# Side-chain swaps in a minibinder against a Solanum peptidylprolyl isomerase

Target, a peptidylprolyl isomerase from Solanum: MAEPEIPSEFPYRGRKRQAGEEEEENMNKDDDSDDSDYSIGYDSDDPIFEILEGKADRKIWTQYYREWDESEGFDISVFPGTSFMAGIAQQYDHLTSPKVKQEYTELCKLAIKKFNSENDKMYAFEEIVTVNASFAAGTWYYFTFKARDATVDVDDADAIKTFQALVWHGIDEIIDVDFCRLKKFLTNEDKKNMREERKKKLQQRREAVAKFKQDNPSLVKSFVPRLVIEELSKGKPGGRKAYPGFKIGIRYTCKLQENDKIFDTNIGKGDPLEFRIASGQLIKGWEIGVNGMRVGDKRRITIPPELGYGAKGDGGIVPPDSWLVIEVELIYVDRPTST

Starting binder: MVEALFDLENIERNPFLTDKQKKKEKEEYEKNKDVFEKNVKFLDKELEKIEKERGLNAQDYYIIYEQLGKHRWELFQSEEKVKKLVKEIIELLK

Here is the predicted structure of the unmutated complex.
Amino acid sequence: MAEPEIPSEFPYRGRKRQAGEEEEENMNKDDDSDDSDYSIGYDSDDPIFEILEGKADRKIWTQYYREWDESEGFDISVFPGTSFMAGIAQQYDHLTSPKVKQEYTELCKLAIKKFNSENDKMYAFEEIVTVNASFAAGTWYYFTFKARDATVDVDDADAIKTFQALVWHGIDEIIDVDFCRLKKFLTNEDKKNMREERKKKLQQRREAVAKFKQDNPSLVKSFVPRLVIEELSKGKPGGRKAYPGFKIGIRYTCKLQENDKIFDTNIGKGDPLEFRIASGQLIKGWEIGVNGMRVGDKRRITIPPELGYGAKGDGGIVPPDSWLVIEVELIYVDRPTST
Amino acid sequence: MVEALFDLENIERNPFLTDKQKKKEKEEYEKNKDVFEKNVKFLDKELEKIEKERGLNAQDYYIIYEQLGKHRWELFQSEEKVKKLVKEIIELLK
Repeated sequence: MAEPEIPSEFPYRGRKRQAGEEEEENMNKDDDSDDSDYSIGYDSDDPIFEILEGKADRKIWTQYYREWDESEGFDISVFPGTSFMAGIAQQYDHLTSPKVKQEYTELCKLAIKKFNSENDKMYAFEEIVTVNASFAAGTWYYFTFKARDATVDVDDADAIKTFQALVWHGIDEIIDVDFCRLKKFLTNEDKKNMREERKKKLQQRREAVAKFKQDNPSLVKSFVPRLVIEELSKGKPGGRKAYPGFKIGIRYTCKLQENDKIFDTNIGKGDPLEFRIASGQLIKGWEIGVNGMRVGDKRRITIPPELGYGAKGDGGIVPPDSWLVIEVELIYVDRPTST
Repeated sequence: MVEALFDLENIERNPFLTDKQKKKEKEEYEKNKDVFEKNVKFLDKELEKIEKERGLNAQDYYIIYEQLGKHRWELFQSEEKVKKLVKEIIELLK
């Protein structure tokens, strides 16, 4: 079996791409479901989210959360970003580390032991199929593995079954097998019922979050207000992407959100504005907001004061504590030069 | 910044965790909250030193956030593990 390629799509951690190399996101076709239910299950408008997830578009995130919901975390075919957001991520270290393989194997053996005890069965662990993990204060493991029924003939087609196990590994090294079961296969009716249940849970969560914010206004103000990014139009598929360190040319209009007063623009004024992403030449909201744009993309970026000019403002042109709205088009991207 | 990236609201906001999973994560967080807060405060101070000395650009923030995501478990553990994480982050920022 070929080893899976580890998804590390953040360019700072690997080689820089040549001009003209294209990064195509595998866009799964949607069904006609309410994709909004999957895209708002967490704080998707948080500017930190755009930093951490800037390598994938909203459709990949929608597919990711749909797969998580429908498979209960066991079958994830896409990975749209980093595991930092306490999301579930497929694990690969057991494919190259005998120590990690042994650790996961021991957890699977505990899981099948629980299944055997609860069901009066004699399955023995055979091999790991997949491992997904959710990291927080402890770790949830979502194991899919094969085990062999020791009570049936070796040649029996039913000798090997596929199992799913949800296993907690706490900071205190306590291991808790929540369940181990034969692999679930969901019908379309099951998926429909799960979507209806998720709608109810998301509505309840929205209500709970709103109440929490109403009851705890001081905690709400401790969060950095969000950078809002709206995709106005897309350029050509496969256009060069802007990454930190790259030099880019842009067309833009900047306004104050309060009154829509334009205070800077280069529309109709000659050459694009050229700057190097992450050089400190522009406010942080700009640099975050343009990251991941492809040539020809247009975005509207709403920048909170904390990512803009802050409490100081900018020389009477931008008042203190101003929210900014920037509409930007990426005209070109050049690779970084060494200095 | 580190404190803002992990808190009880992030656990509660995750609609794909079951109520049992959220309960267990909240219990583990509360049991280890003092250790976590101490370690986060230490990390924040170290990152502030770097920002004061040379600044932190967007590439630096991506590196920091990736390391925090991969090593989030370690923030609930010993000061020695957090010091190792800080050294690794500093090396990556060079």

All structures and effects are computational: a prediction, not an assay, decides each outcome.

## 1. Q21V+Q67R

According to the structural model, Q21V+Q67R greatly decreases binding relative to the starting design, which remains the current lead. Binder Gln21, in helix 2, rests against target Trp140 and hydrogen-bonds to target Tyr142, whereas binder Gln67, in helix 3, has no stable partner. Valine cannot make that bond, a plausible cause, but the swaps are not separated and the variant cannot be placed reliably.

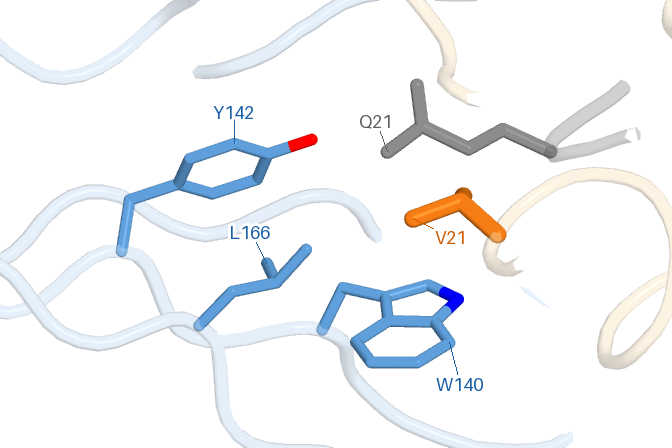
Q21V with target Trp140, Tyr142 and Leu166, showing the old side chain in gray, the new in orange and target residues in blue. Throughout, dashed lines are the polar contacts of just the one model drawn; only those that persist from model to model count as bonds in the text.

## 2. A4V+N57S

With A4V+N57S included, the binder is predicted to track the current lead closely. Neither loop position engages the target beforehand. Binder Val4 only grazes target Phe212 and Leu219, the serine finds no partner, and the swaps are dropped.

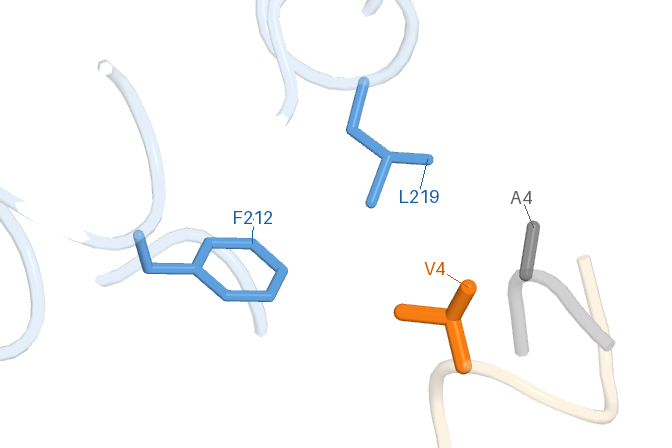
A4V with target Phe212 and Leu219.

## 3. L92D

The L92D variant is expected to bind about equally well and is not kept. Binder position 92, in helix 4, makes no lasting target contact as leucine or aspartate. The pose shifts and binder Tyr65 leaves target Leu52, without evident cost.

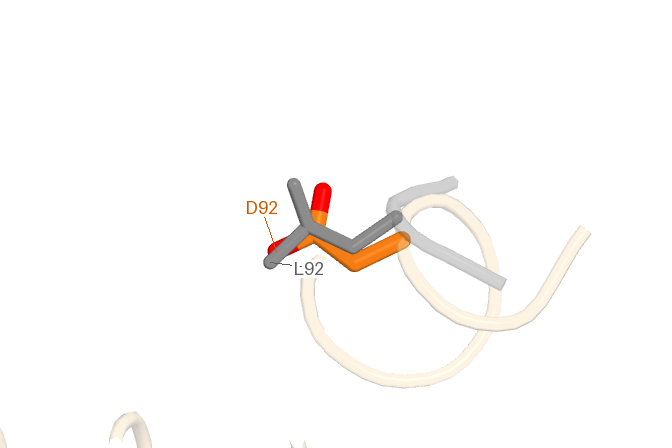
L92D, with the old binder laid onto the new pose and no target residue close enough to draw.

## 4. Q21L+K24W

Q21L+K24W is predicted to be strongly unfavorable and is discarded. In helix 2, binder Lys24 lies against target Trp140 and Trp168 and forms a salt bridge with target Asp176. Tryptophan removes that charge and adds bulk, while leucine cannot bond to target Tyr142. Either loss could matter, and no dependable pose emerges to distinguish them.

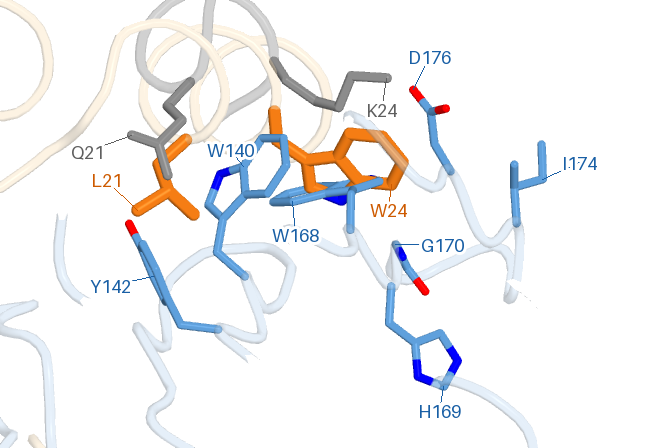
Q21L+K24W laid onto the earlier pose, with target Trp140, Tyr142, Trp168, His169, Gly170, Ile174 and Asp176.

## 5. E28Y

According to the model, E28Y increases binding, and this design becomes the current lead. Binder Glu28, in helix 2, hydrogen-bonds to the backbone of target Ile171 but holds its negative charge near target Asp172. Tyrosine gives up that bond, lies against target Trp168, Gly170 and Asp172, and hydrogen-bonds to both the tryptophan and the aspartate. The gain plausibly combines relief of repulsion with a well-fitted polar ring.

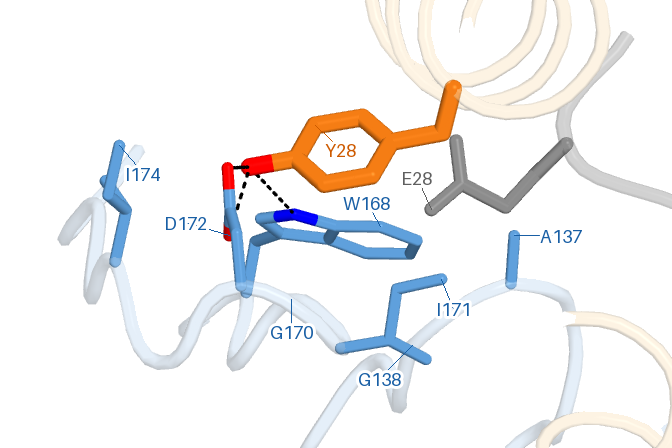
E28Y with target Ala137, Gly138, Trp168, Gly170, Ile171, Asp172 and Ile174.

## 6. L5I+F6R

A binder carrying L5I+F6R is expected to match the current lead. Binder loop position 5 trades target Phe84 for Phe223, which the new arginine also brushes. One hydrophobic contact seems to substitute for another, and neither swap is retained.

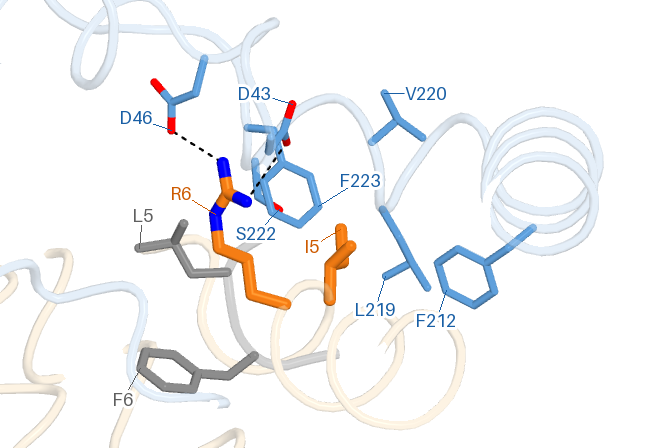
L5I+F6R, with the old binder laid onto the new pose, beside target Asp43, Asp46, Phe212, Leu219, Val220, Ser222 and Phe223.

## 7. Y28F+Y62I

The Y28F+Y62I variant is predicted to bind far worse and is set aside. Phenylalanine lacks the hydroxyl that lets binder Tyr28 bond to target Trp168 and Asp172. Binder Tyr62, in helix 3, contacts target Leu52 and hydrogen-bonds to target Asn291, a bond isoleucine's side chain cannot make. The variant has no trustworthy pose, and neither swap can be blamed alone.

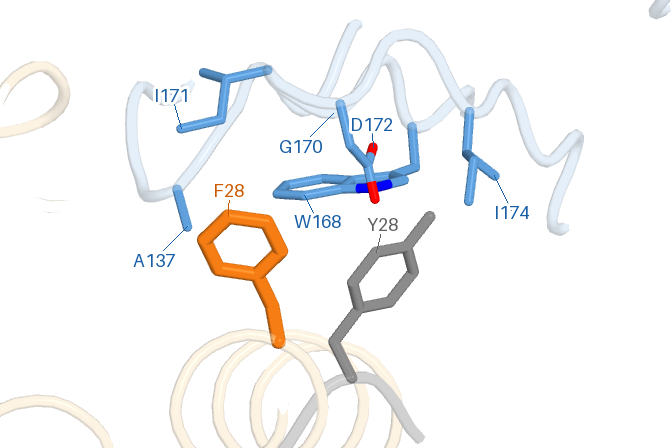
Y28F with target Ala137, Trp168, Gly170, Ile171, Asp172 and Ile174.

## 8. K20A+K84M

K20A+K84M has no appreciable predicted effect and is not adopted. Binder Lys20, in helix 2, loses its salt bridge to target Asp178, while position 84 in helix 4 stays out of contact. The bridge may be dispensable, or offset as binder Phe16 exchanges target Asp69 for Tyr64 and Gly87.

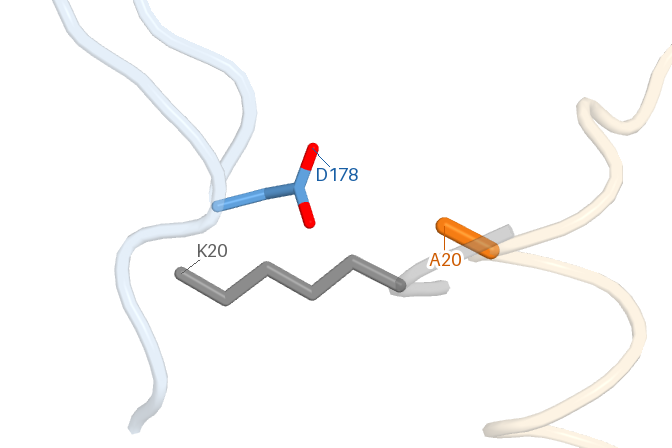
K20A with target Asp178.

## 9. K31F+F76M

In the model, K31F+F76M sharply decreases binding, so the current lead stands. Binder Lys31, in helix 2, pairs with target Asp172, and binder Phe76, in helix 3, covers target Ala136 and Ala137. Losing the charge, the flat ring or both may be responsible, but the variant's placement is too uncertain to interpret.

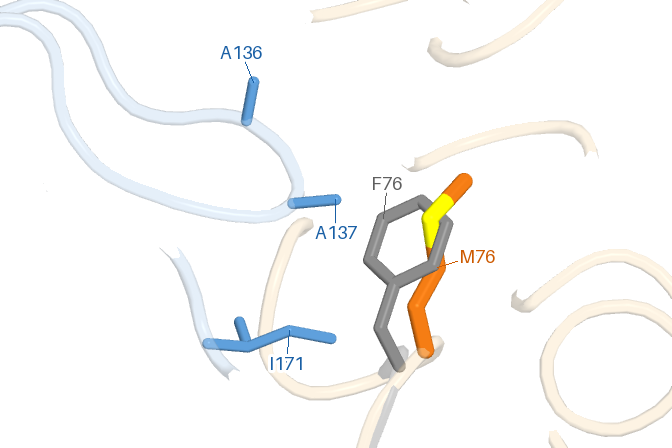
F76M laid onto the earlier pose, with target Ala136, Ala137 and Ile171.

## 10. D7E+N32Y

With D7E+N32Y included, the binder is predicted to outbind the current lead, and both swaps carry forward. Binder position 32, in helix 2, contacts target Ile171 before and after, but tyrosine offers that hydrophobic side chain a broader surface. Position 7, in helix 1, remains unengaged, although the shifted pose brings binder Phe6 onto target Leu219 and binder Glu9 onto target Phe212. Credit therefore stays with the pair.

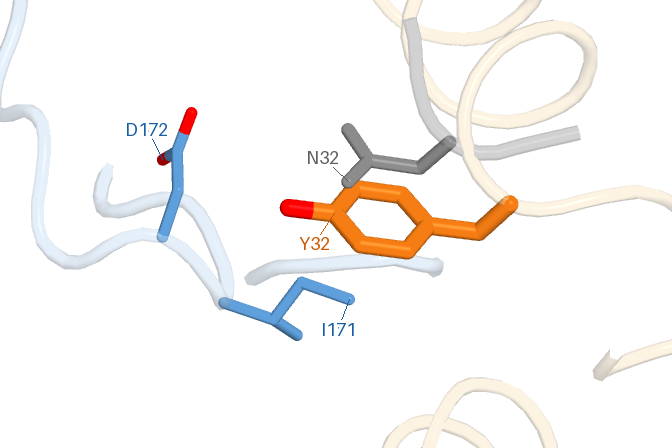
N32Y with target Ile171 and Asp172.

## 11. E3K+Y32E

The E3K+Y32E variant is expected to bind worse and is dropped. Binder loop position 3 loses its contact with target Pro47. Binder Glu32 still reaches target Ile171, but a carboxylate may suit this hydrophobic spot, next to target Asp172, less well than a ring. Either swap could contribute.

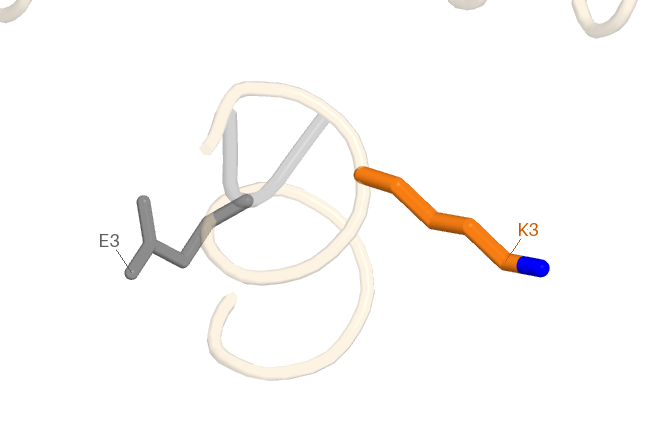
E3K, with the old binder laid onto the new pose and no target residue near enough to show.

## 12. N10S+E66A

N10S+E66A is computed to be unfavorable and is not kept. Binder Asn10, in helix 1, only skims target Met85, and serine loses that touch. Binder Glu66, in helix 3, grazes target Thr82, while alanine grazes target Thr82, Ser83 and Phe84. Such marginal contacts do not readily explain the decline.

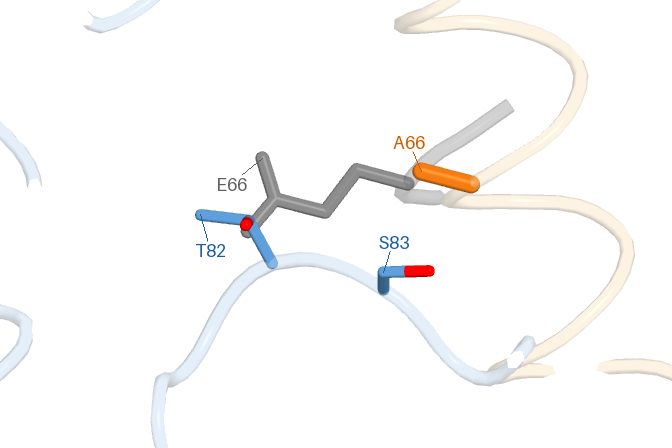
E66A, with the old binder laid onto the new pose, beside target Thr82 and Ser83.

## 13. Q21N

According to the model, Q21N decreases binding, so glutamine stays. Asparagine preserves the contact with target Trp140 and the hydrogen bond to target Tyr142 but, one methylene shorter, misses target Leu166. Binder Phe6 also leaves target Leu219. Together with the valine and leucine designs, this suggests that the position needs both reach and a polar tip.

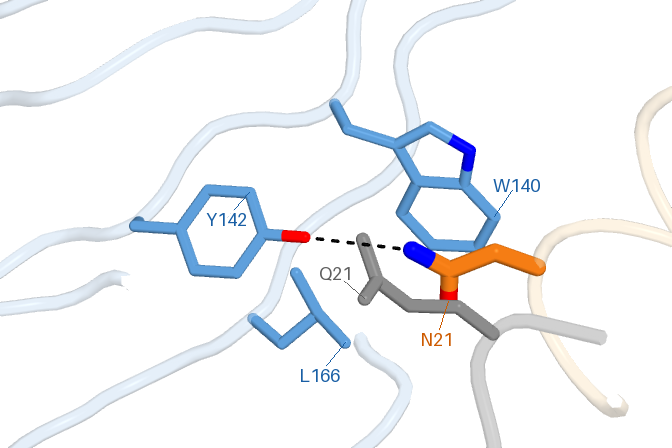
Q21N with target Trp140, Tyr142 and Leu166.

## 14. F6A+F76T

A binder carrying F6A+F76T is expected to fall far below the current lead, and the pair is discarded. Binder loop position 6 loses target Leu219. Binder Phe76 covers target Ala136, Ala137 and Ile171, whereas threonine, in a different overall pose, hydrogen-bonds to the backbone of target Ala136. That bond apparently cannot compensate for removing two aromatic rings.

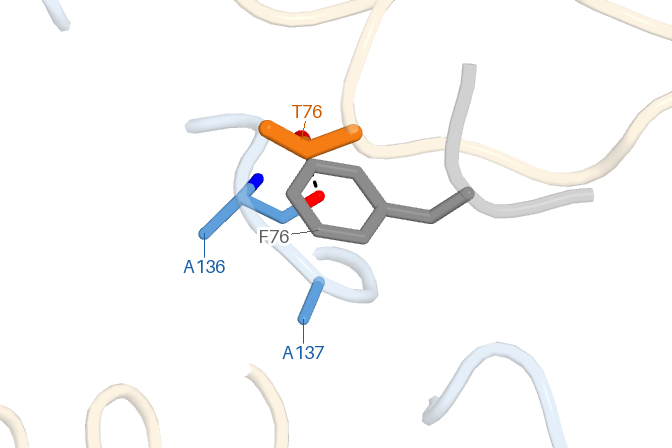
F76T, with the old binder laid onto the new pose, beside target Ala136 and Ala137.

## 15. Q59S+W73E

The Q59S+W73E variant is predicted to bind better and becomes the current lead. Both swaps lie in helix 3. Binder Trp73 leans on target Ile171; glutamate keeps that contact, adds target Gly138, and hydrogen-bonds to the side chain and backbone of target Thr139. Its own backbone bonds to that of target Ala136. Binder Ser59 bonds to target Lys55, where glutamine has no steady partner. Nearby, binder Arg72 gains target Phe84 and Phe135. The added hydrogen bonds plausibly explain the gain, though neither swap is tested alone.

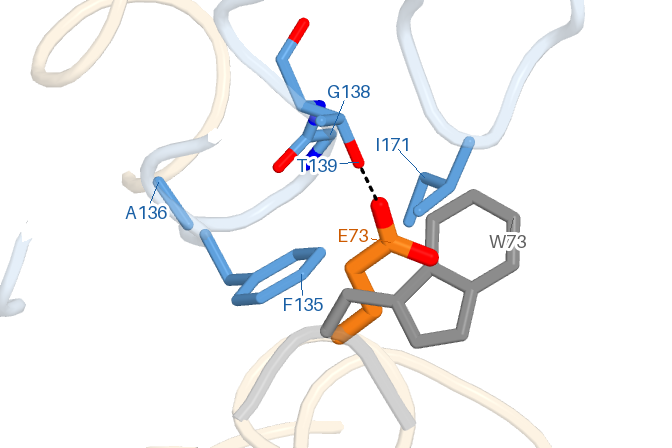
W73E, with the old binder laid onto the new pose, beside target Phe135, Ala136, Gly138, Thr139 and Ile171.

## 16. L56F

L56F is predicted to be essentially neutral and is not retained. Binder Leu56, in a loop, has no persistent target contact, and phenylalanine merely brushes target Lys284, apparently too lightly to matter.

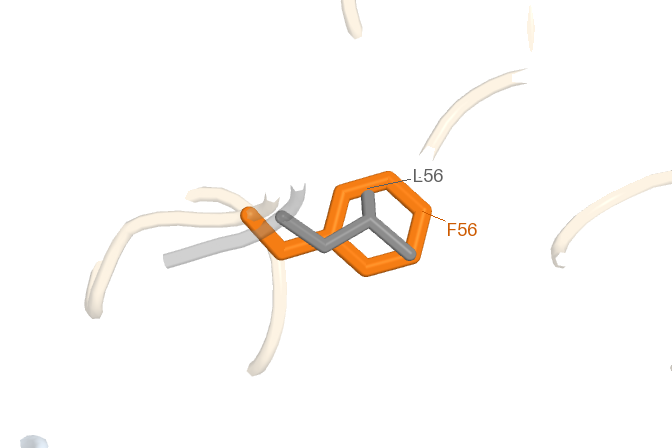
L56F, with the old binder laid onto the new pose and no target residue close enough to draw.

## What the predictions favor

The best design overall is design 15, which carries D7E+E28Y+N32Y+Q59S+W73E and is predicted, with a confidently modelled interface, to bind far better than the start.

Final binder: MVEALFELENIERNPFLTDKQKKKEKEYYEKYKDVFEKNVKFLDKELEKIEKERGLNASDYYIIYEQLGKHREELFQSEEKVKKLVKEIIELLK

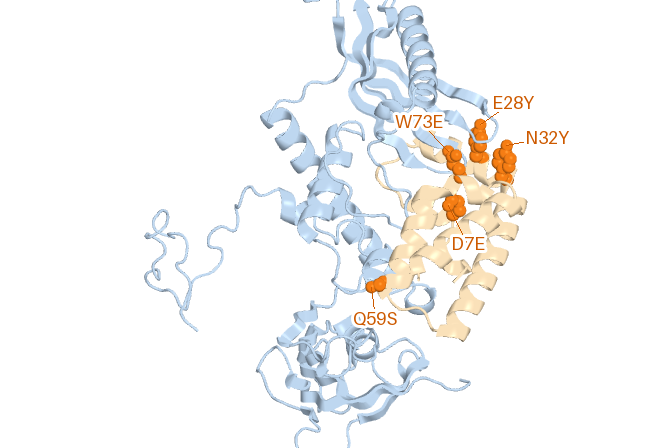
The final complex, with the target pale blue, the binder pale orange and side chains that differ from the start as orange spheres.

Binder helices 2 and 3 carry most of the modelled interface, assisted by loop residue Phe16. On helix 2, the predictions favor glutamine at 21, long enough to reach target Leu166 while bonding to target Tyr142, and tyrosine at 28 beside target Trp168 and Asp172. Single swaps support both choices.

Paired swaps point more tentatively to lysines at binder positions 24 and 31, facing target Asp176 and Asp172, and to aromatic rings at 32, 62 and 76 against hydrophobic target surface. They also favor serine at 59 with glutamate at 73, bonding to target Lys55 and Thr139.

The predictions disfavor placing acids close to target Asp172, shortening binder Gln21, and stripping the central contacts of their polar groups or rings. The swaps tried at binder positions 4, 56, 57, 84 and 92, which have little or no target contact, offer no evident benefit.